The target is a DinB-like domain-containing protein from the Terrabacteria group.

Target sequence: MLHPLVEQFRFTRREWLRGLEGLSDEDGARHFESMNCIAWTVGHLAWHEQRYWLQFGQNKILYPELNTTFAYGAPMSTPVLGEMLKIWHAVTRQADAFLNPLTTEALQAELLRAGQAVGQTVGSAMRRITYHYWYHIGEIQAIRQLLGHADLPEYVGDIEIEAPYRPE

Starting binder sequence: SIEELLWIIFYLQDILEDMLEELERRGDFDSELTQAVKEAIQKVIELAKRVIKNDISEEEIEKKIAELAEEVAELYEELNQ

Computed backbone of the complex, before any changes:
Amino acid sequence: MLHPLVEQFRFTRREWLRGLEGLSDEDGARHFESMNCIAWTVGHLAWHEQRYWLQFGQNKILYPELNTTFAYGAPMSTPVLGEMLKIWHAVTRQADAFLNPLTTEALQAELLRAGQAVGQTVGSAMRRITYHYWYHIGEIQAIRQLLGHADLPEYVGDIEIEAPYRPE
Amino acid sequence: SIEELLWIIFYLQDILEDMLEELERRGDFDSELTQAVKEAIQKVIELAKRVIKNDISEEEIEKKIAELAEEVAELYEELNQ
């Protein structure tokens, strides 16, 4: 059984993916003003999951190009949405090996970078990434409105079925 | 190994990004220090790209890492002045 915080994180990912359904690579490449495109946001979130759950959590880097393309301070880019989704799925599949066994105690432990504490707990990092997902869900909804899409998902989905409150 | 060298390069990138976030929290978007941190981030990204493309020798990678690490240490000291 997943820890309740991990369950909420998994729900967040599902809600984020729901907002991407039906998008073409062309739609995913569109920039409005100085905003990043949707495809970039997918790569950026894959980078977050790789950094925390693979790099810090498991001492591995699956796609080093994520660090050069989507990290903070990297120049703006226009990647291909379908390719970013494949990368995101590959990263999150491996991230789940780290996330699935997490306990309350493990969530309180500090993340390690090359064996050294980074000053952030696993649980705090999970909450930070959860907030980043919801921030970008709002951004994607706004971009899709600008694109003229009519059948946008309503947020939040059926939280009582999908991720009901459960105490730790 | 090349993977170990990429790990070190990305470690330096992490430190620099933390510095830039701290400068932004202080409201500093425009100082010489902020610009130097941004430039160092670009150097780290360019080195990482060369390593990923395998168009740079391991000896040259180690040399550039040492130079960047020294630069990062200097910037970090300046940040905490």

All structures and binding changes described here were predicted by a computational model, not measured.

## Design 1

Upon F10->S/I15->E, the complex was predicted to form far less readily than with the starting binder, which remained the running best. No reliable pose emerged. F10, in the binder's first helix, had packed against target I61, P64 and N67, while I15 only grazed target R113. Losing the aromatic ring was the likelier cause, though neither substitution was tested alone.

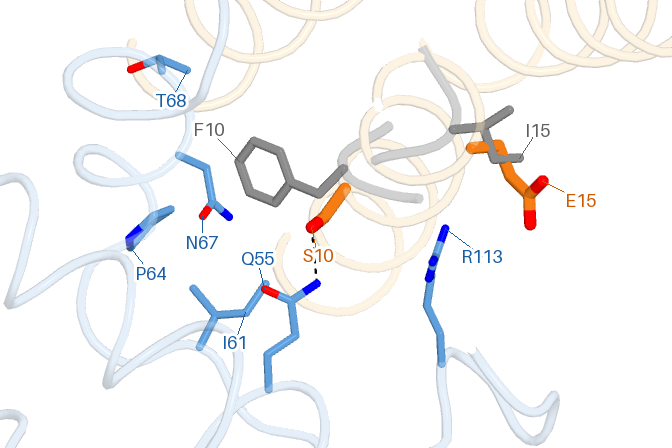
F10->S/I15->E near target I61, P64, N67 and R113, with old side chains gray, new ones orange and target residues blue. These views use one predicted model apiece and draw its polar contacts as dashes; the text goes by what most predictions agree on, which may be fewer bonds.

## Design 2

With I52->A in place, predicted binding was far weaker than for the running best. I52, in the binder's second helix, had rested on target P64, and the alanine variant could not be placed with confidence. A methyl group was probably too short to cover the proline's nonpolar ring.

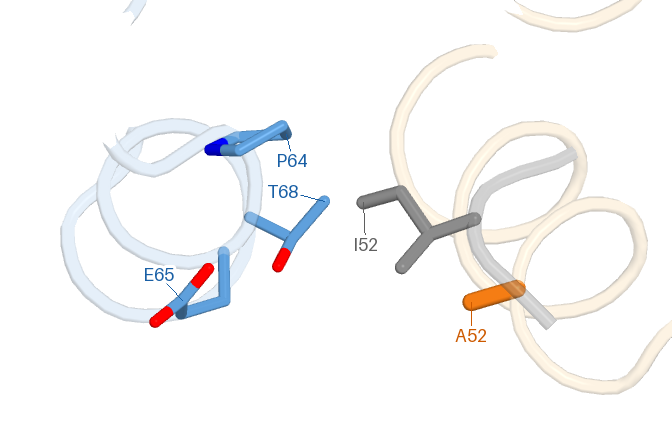
I52->A beside target P64, E65 and T68.

## Design 3

Adding K49->F was expected to weaken binding. The second-helix lysine had lain against target T68, and the pose became uncertain without it. A rigid ring may have fitted there less well than a flexible chain with a charged tip.

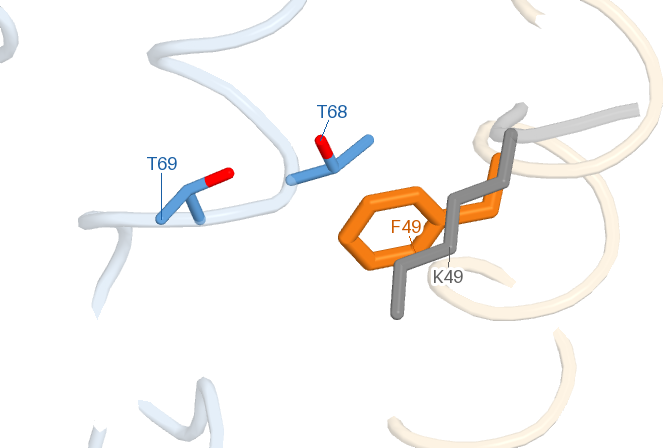
K49->F beside target T68 and T69.

## Design 4

Following F10->P/D18->S, modelled binding was sharply reduced, with no dependable pose. The pair removed both the F10 ring and the salt bridge from binder D18 to target R113. Proline could also have distorted the first helix, and these effects could not be separated.

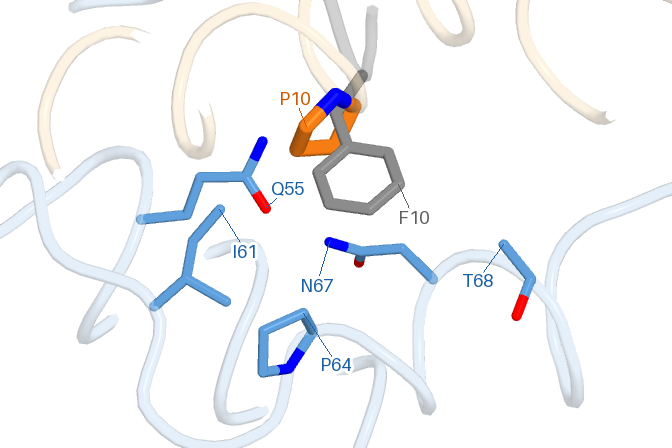
F10->P near target I61, P64 and N67.

## Design 5

Where I2->V/I45->V was made, predicted affinity climbed, and this design became the running best. Position 2 had no lasting target contact with either side chain. In the second helix, V45 still touched target T68 but exchanged A74 for A71.

Binder E17 gained a hydrogen bond to the backbone of target Y72, and binder K38 both hydrogen-bonded to and packed against that tyrosine. Hydrogen bonds from binder E24 to Y72 and from binder Q42 to the target G73 backbone disappeared. The shorter valine may have let this target loop settle differently.

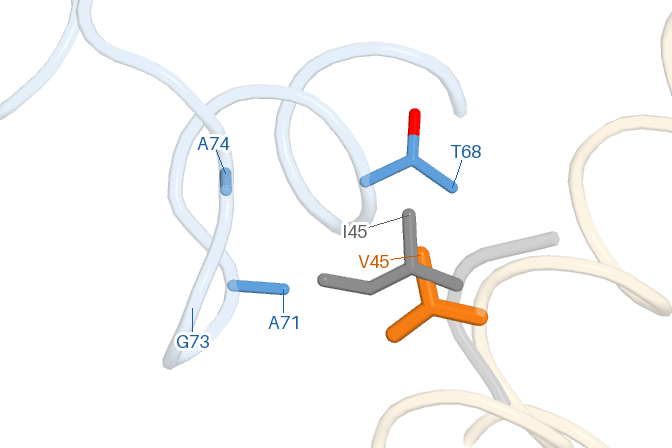
I45->V among target T68, A71, G73 and A74.

## Design 6

Upon L6->K/E17->L, the complex was predicted to form about as readily, and the pair was not kept. Binder K6 gave up leucine's contact with target P64. L17 traded the backbone hydrogen bond for packing against target W47 and Y72. Binder E24 regained its bond to Y72, while binder K38 and I41 lost touch with it. Gains and losses may have balanced.

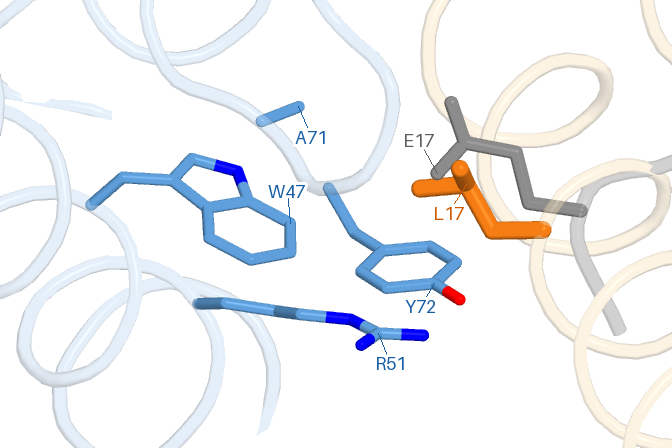
E17->L near target W47, R51, A71 and Y72.

## Design 7

With L16->A/L20->A in place, predicted binding was stronger, making this the running best. Position 16 had no persistent target contact before or after, and binder A20 still touched target Y72. Binder E17 and E24 now packed against that tyrosine, and E24 hydrogen-bonded to it, although the bond from K38 was lost. Less bulk at 20 plausibly made room for the ring, but A16 could also have contributed.

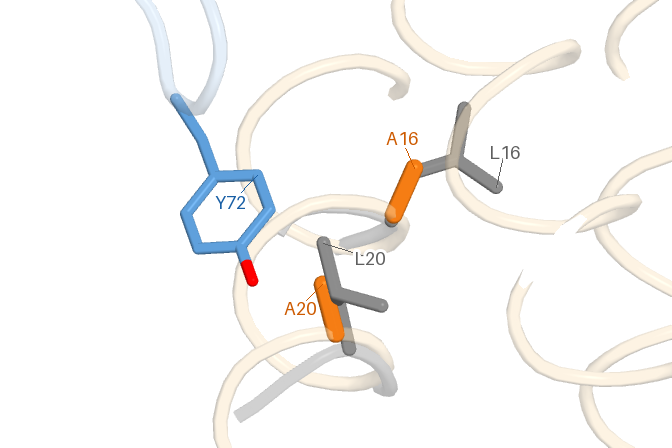
L16->A/L20->A with target Y72.

## Design 8

Adding L6->F/A20->V was expected to make binding weaker. Binder F6 packed against target P64, which leucine had only brushed in the running best, and V20 still met target Y72. The contacts did not explain the decline. Crowding by the branched valine, or its lower helix propensity, was possible, but F6 could not be excluded.

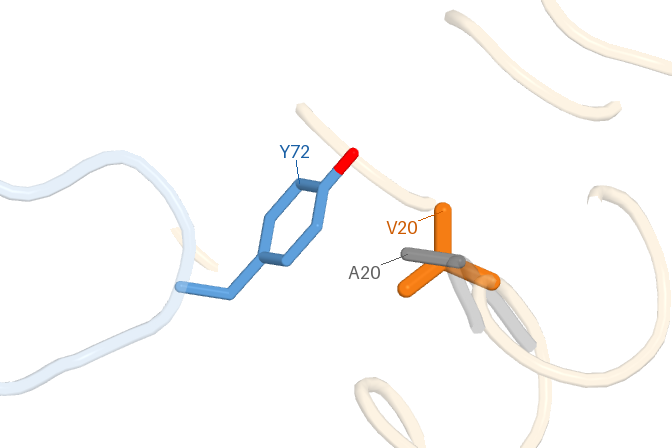
A20->V beside target Y72.

## Design 9

Following F10->D/Y11->W, predicted binding fell steeply and the binder had no trustworthy placement. Binder Y11 had lain against target R113 and A114. Aspartate at 10 put a charge where a ring had covered target I61 and P64, probably a poor match. Every design that replaced F10 fared much worse, though each carried a second substitution.

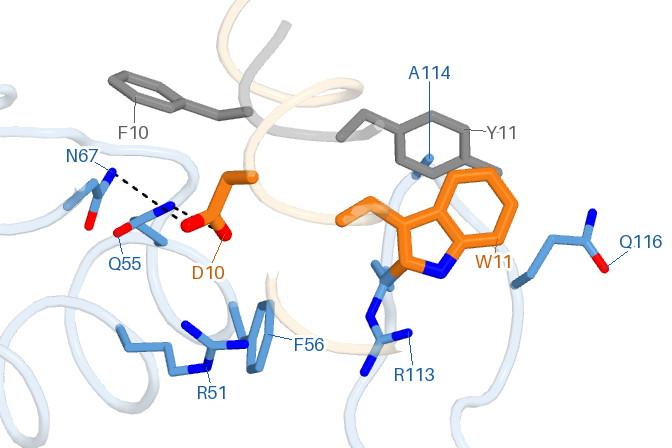
F10->D/Y11->W near target Q55, N67, R113 and A114.

## Design 10

Where V45->M was made, computed affinity slipped. Methionine kept target T68 but touched A74 instead of A71, as the original isoleucine had. Binder Q42 recovered its bond to the target G73 backbone, and E17 exchanged its Y72 backbone bond for a salt bridge with target R51. Binder D14 lost its salt bridge to target R113, and E24 its packing on Y72. The longer side chain apparently disturbed the fit along the loop.

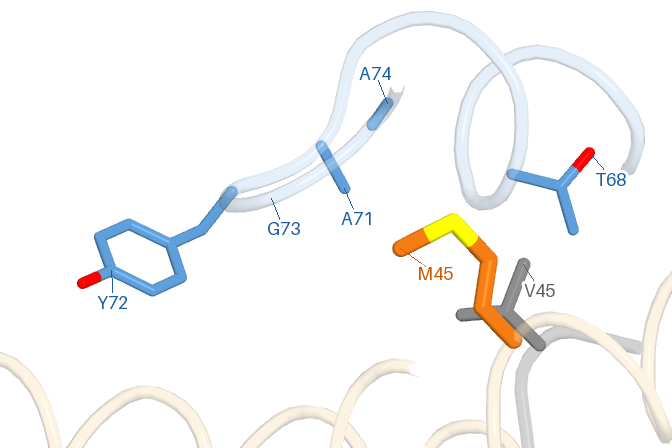
V45->M among target T68, A71, Y72 and A74.

## Design 11

Upon W7->T/D18->Q, the complex was predicted to form less readily. Binder W7 had spread across target Q55, N59, K60 and I61, whereas threonine held none of them. Neutral Q18 touched target R113 but lacked aspartate's salt bridges to R51 and R113. Binder L6 gained contact with target P64, and V45 lost A71. Either the missing indole surface or the missing charge could have been responsible.

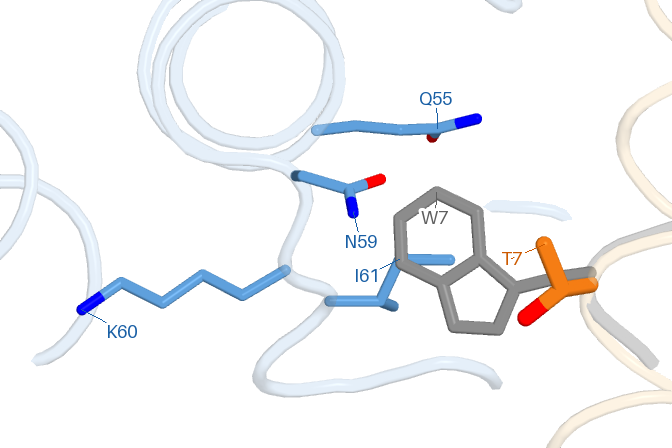
W7->T beside target Q55, N59, K60 and I61.

## Design 12

With E17->M/I52->L in place, predicted binding about matched the running best, which stood. Like leucine earlier, binder M17 replaced the backbone hydrogen bond with packing against target W47 and Y72. L52 lost target E65 but still covered P64, suggesting that nonpolar bulk mattered more there than exact shape. Binder K38 also lost target Y72, and V45 lost A71.

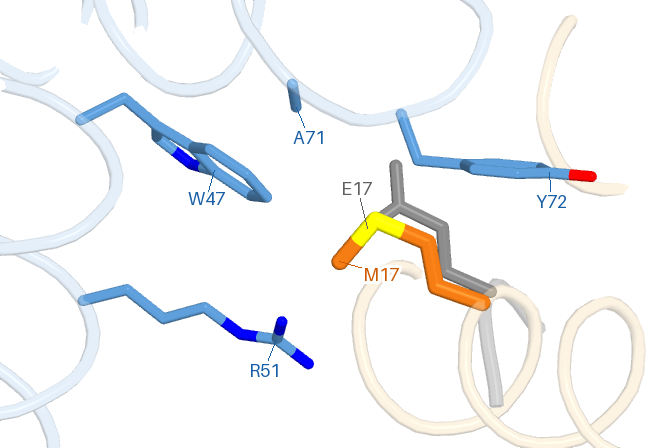
E17->M near target W47, R51, A71 and Y72.

## Design 13

Adding I15->V/E24->D was expected to leave binding about the same, and neither was carried forward. Binder position 15 remained marginal to target R113. D24 kept both the hydrogen bond and the packing with target Y72, so the shorter acid evidently still reached.

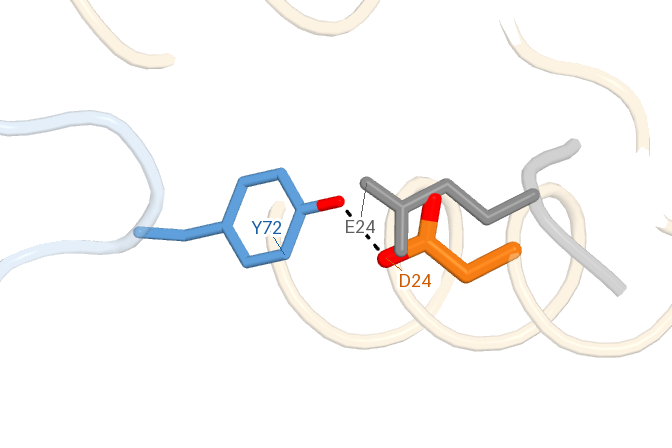
E24->D beside target Y72.

## Design 14

Following Q13->S/E17->I, modelled binding was reduced. Binder S13 lost glutamine's hydrogen bond to the target N67 backbone, presumably for lack of reach. I17 touched target Y72 but lost the backbone bond without gaining W47, as leucine and methionine had done. Binder W7, K38 and V45 lost target Q55, Y72 and A71 respectively, while L6 gained P64. Either substitution could have caused the decline.

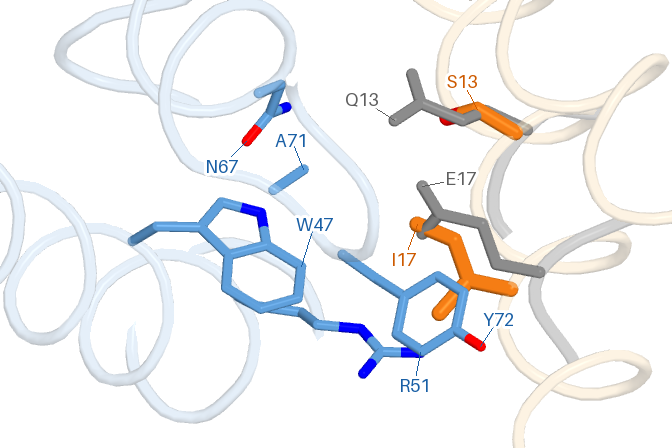
Q13->S/E17->I near target W47, N67 and Y72.

## Design 15

Where V45->I was made, predicted affinity dropped. Binder I45 touched the same target residues, T68 and A71, and L6 gained P64, so the contacts offered no explanation. This lone reversal nevertheless supported valine's role in design 5 and, together with methionine, suggested limited room.

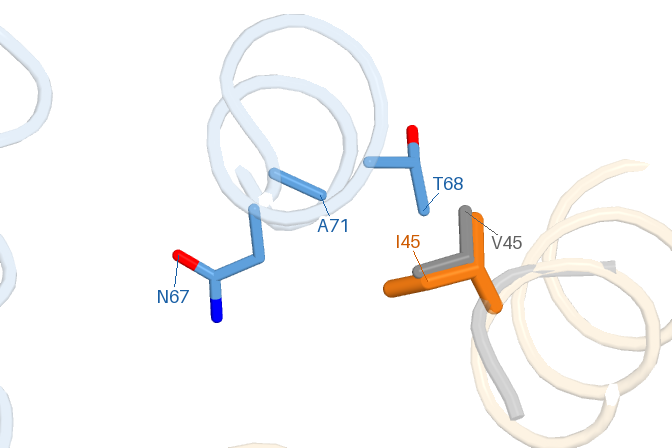
V45->I beside target N67, T68 and A71.

## Design 16

Upon Y11->W/D18->E, the complex was predicted to form about as readily, leaving the running best unchanged. Binder W11 kept target R113 but lost A114. E18 lost both salt bridges and only skimmed target R51. Unless the substitutions offset each other, those bridges were dispensable, which pointed toward D10 in design 9 and T7 in design 11 as the more damaging substitutions.

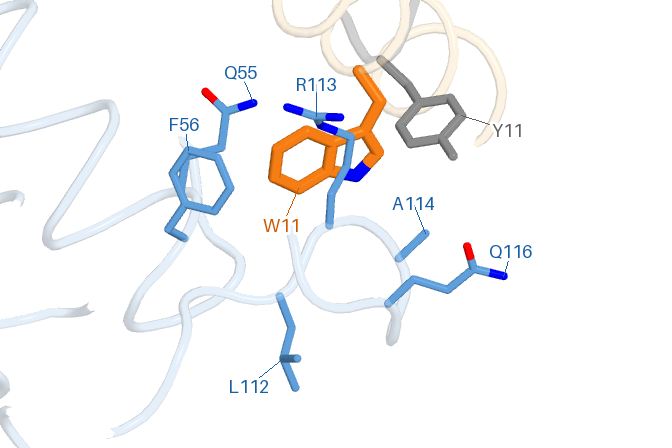
Y11->W near target F56, R113 and A114.

## Design 17

With E21->H in place, predicted binding was stronger than for the running best, and the substitution was kept. Binder E21 had made no sustained contact in that design, whereas histidine packed against target Y72. Ring-to-ring contact plausibly outweighed the accompanying loss of the salt bridge between binder D14 and target R113.

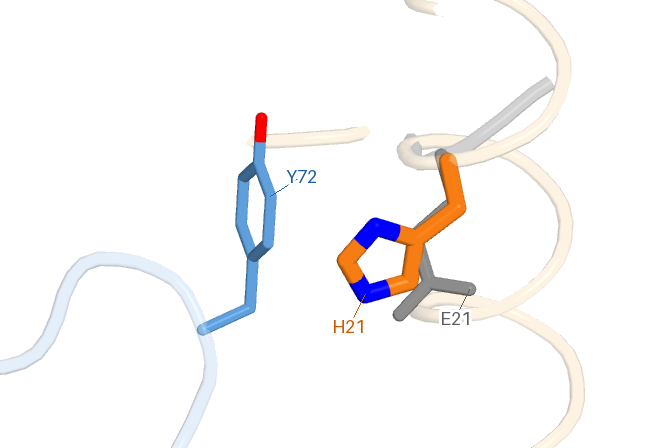
E21->H beside target Y72.

## What the predictions favored

Design 17 was the overall best, carrying I2->V/L16->A/L20->A/E21->H/I45->V. It had a confidently modelled interface and was predicted to bind far better than the starting binder.

Final sequence: SVEELLWIIFYLQDIAEDMAHELERRGDFDSELTQAVKEAIQKVVELAKRVIKNDISEEEIEKKIAELAEEVAELYEELNQ

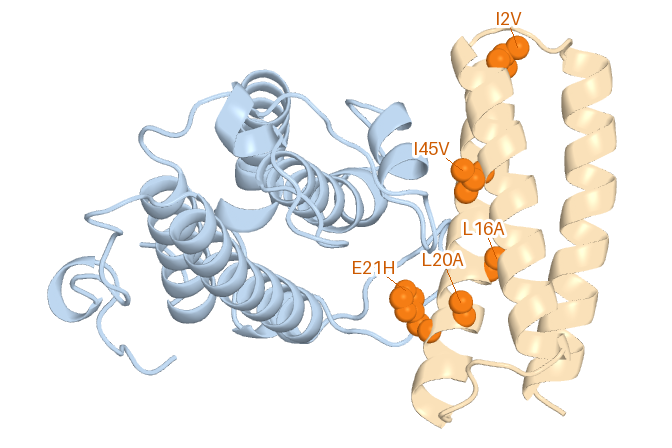
The final complex, with the target pale blue, the binder pale orange and side chains that differ from the start as orange spheres.

The predictions favored large hydrophobic side chains over the target's N59 to P64 stretch: binder W7, F10, and isoleucine or leucine at 52. Against target T68, they preferred valine at 45 and lysine at 49.

Around target Y72, they favored a small residue at binder position 20, histidine at 21 and either acid at 24, with K38 and I41 completing the enclosure. Position 17 accepted glutamate's backbone hydrogen bond, or leucine or methionine reaching target W47. The best design also kept binder Q13 bonded to the target N67 backbone, Y11 against target R113, and D14 and D18 paired with target R51 and R113, although individual salt bridges appeared expendable.

On the evidence of single substitutions, the predictions disfavored alanine at binder position 52, phenylalanine at 49, and isoleucine or methionine at 45. Less certainly, because they came in pairs, they also argued against replacing W7 or F10 with small, polar or helix-breaking residues, shortening Q13, and placing beta-branched side chains at 17 or 20.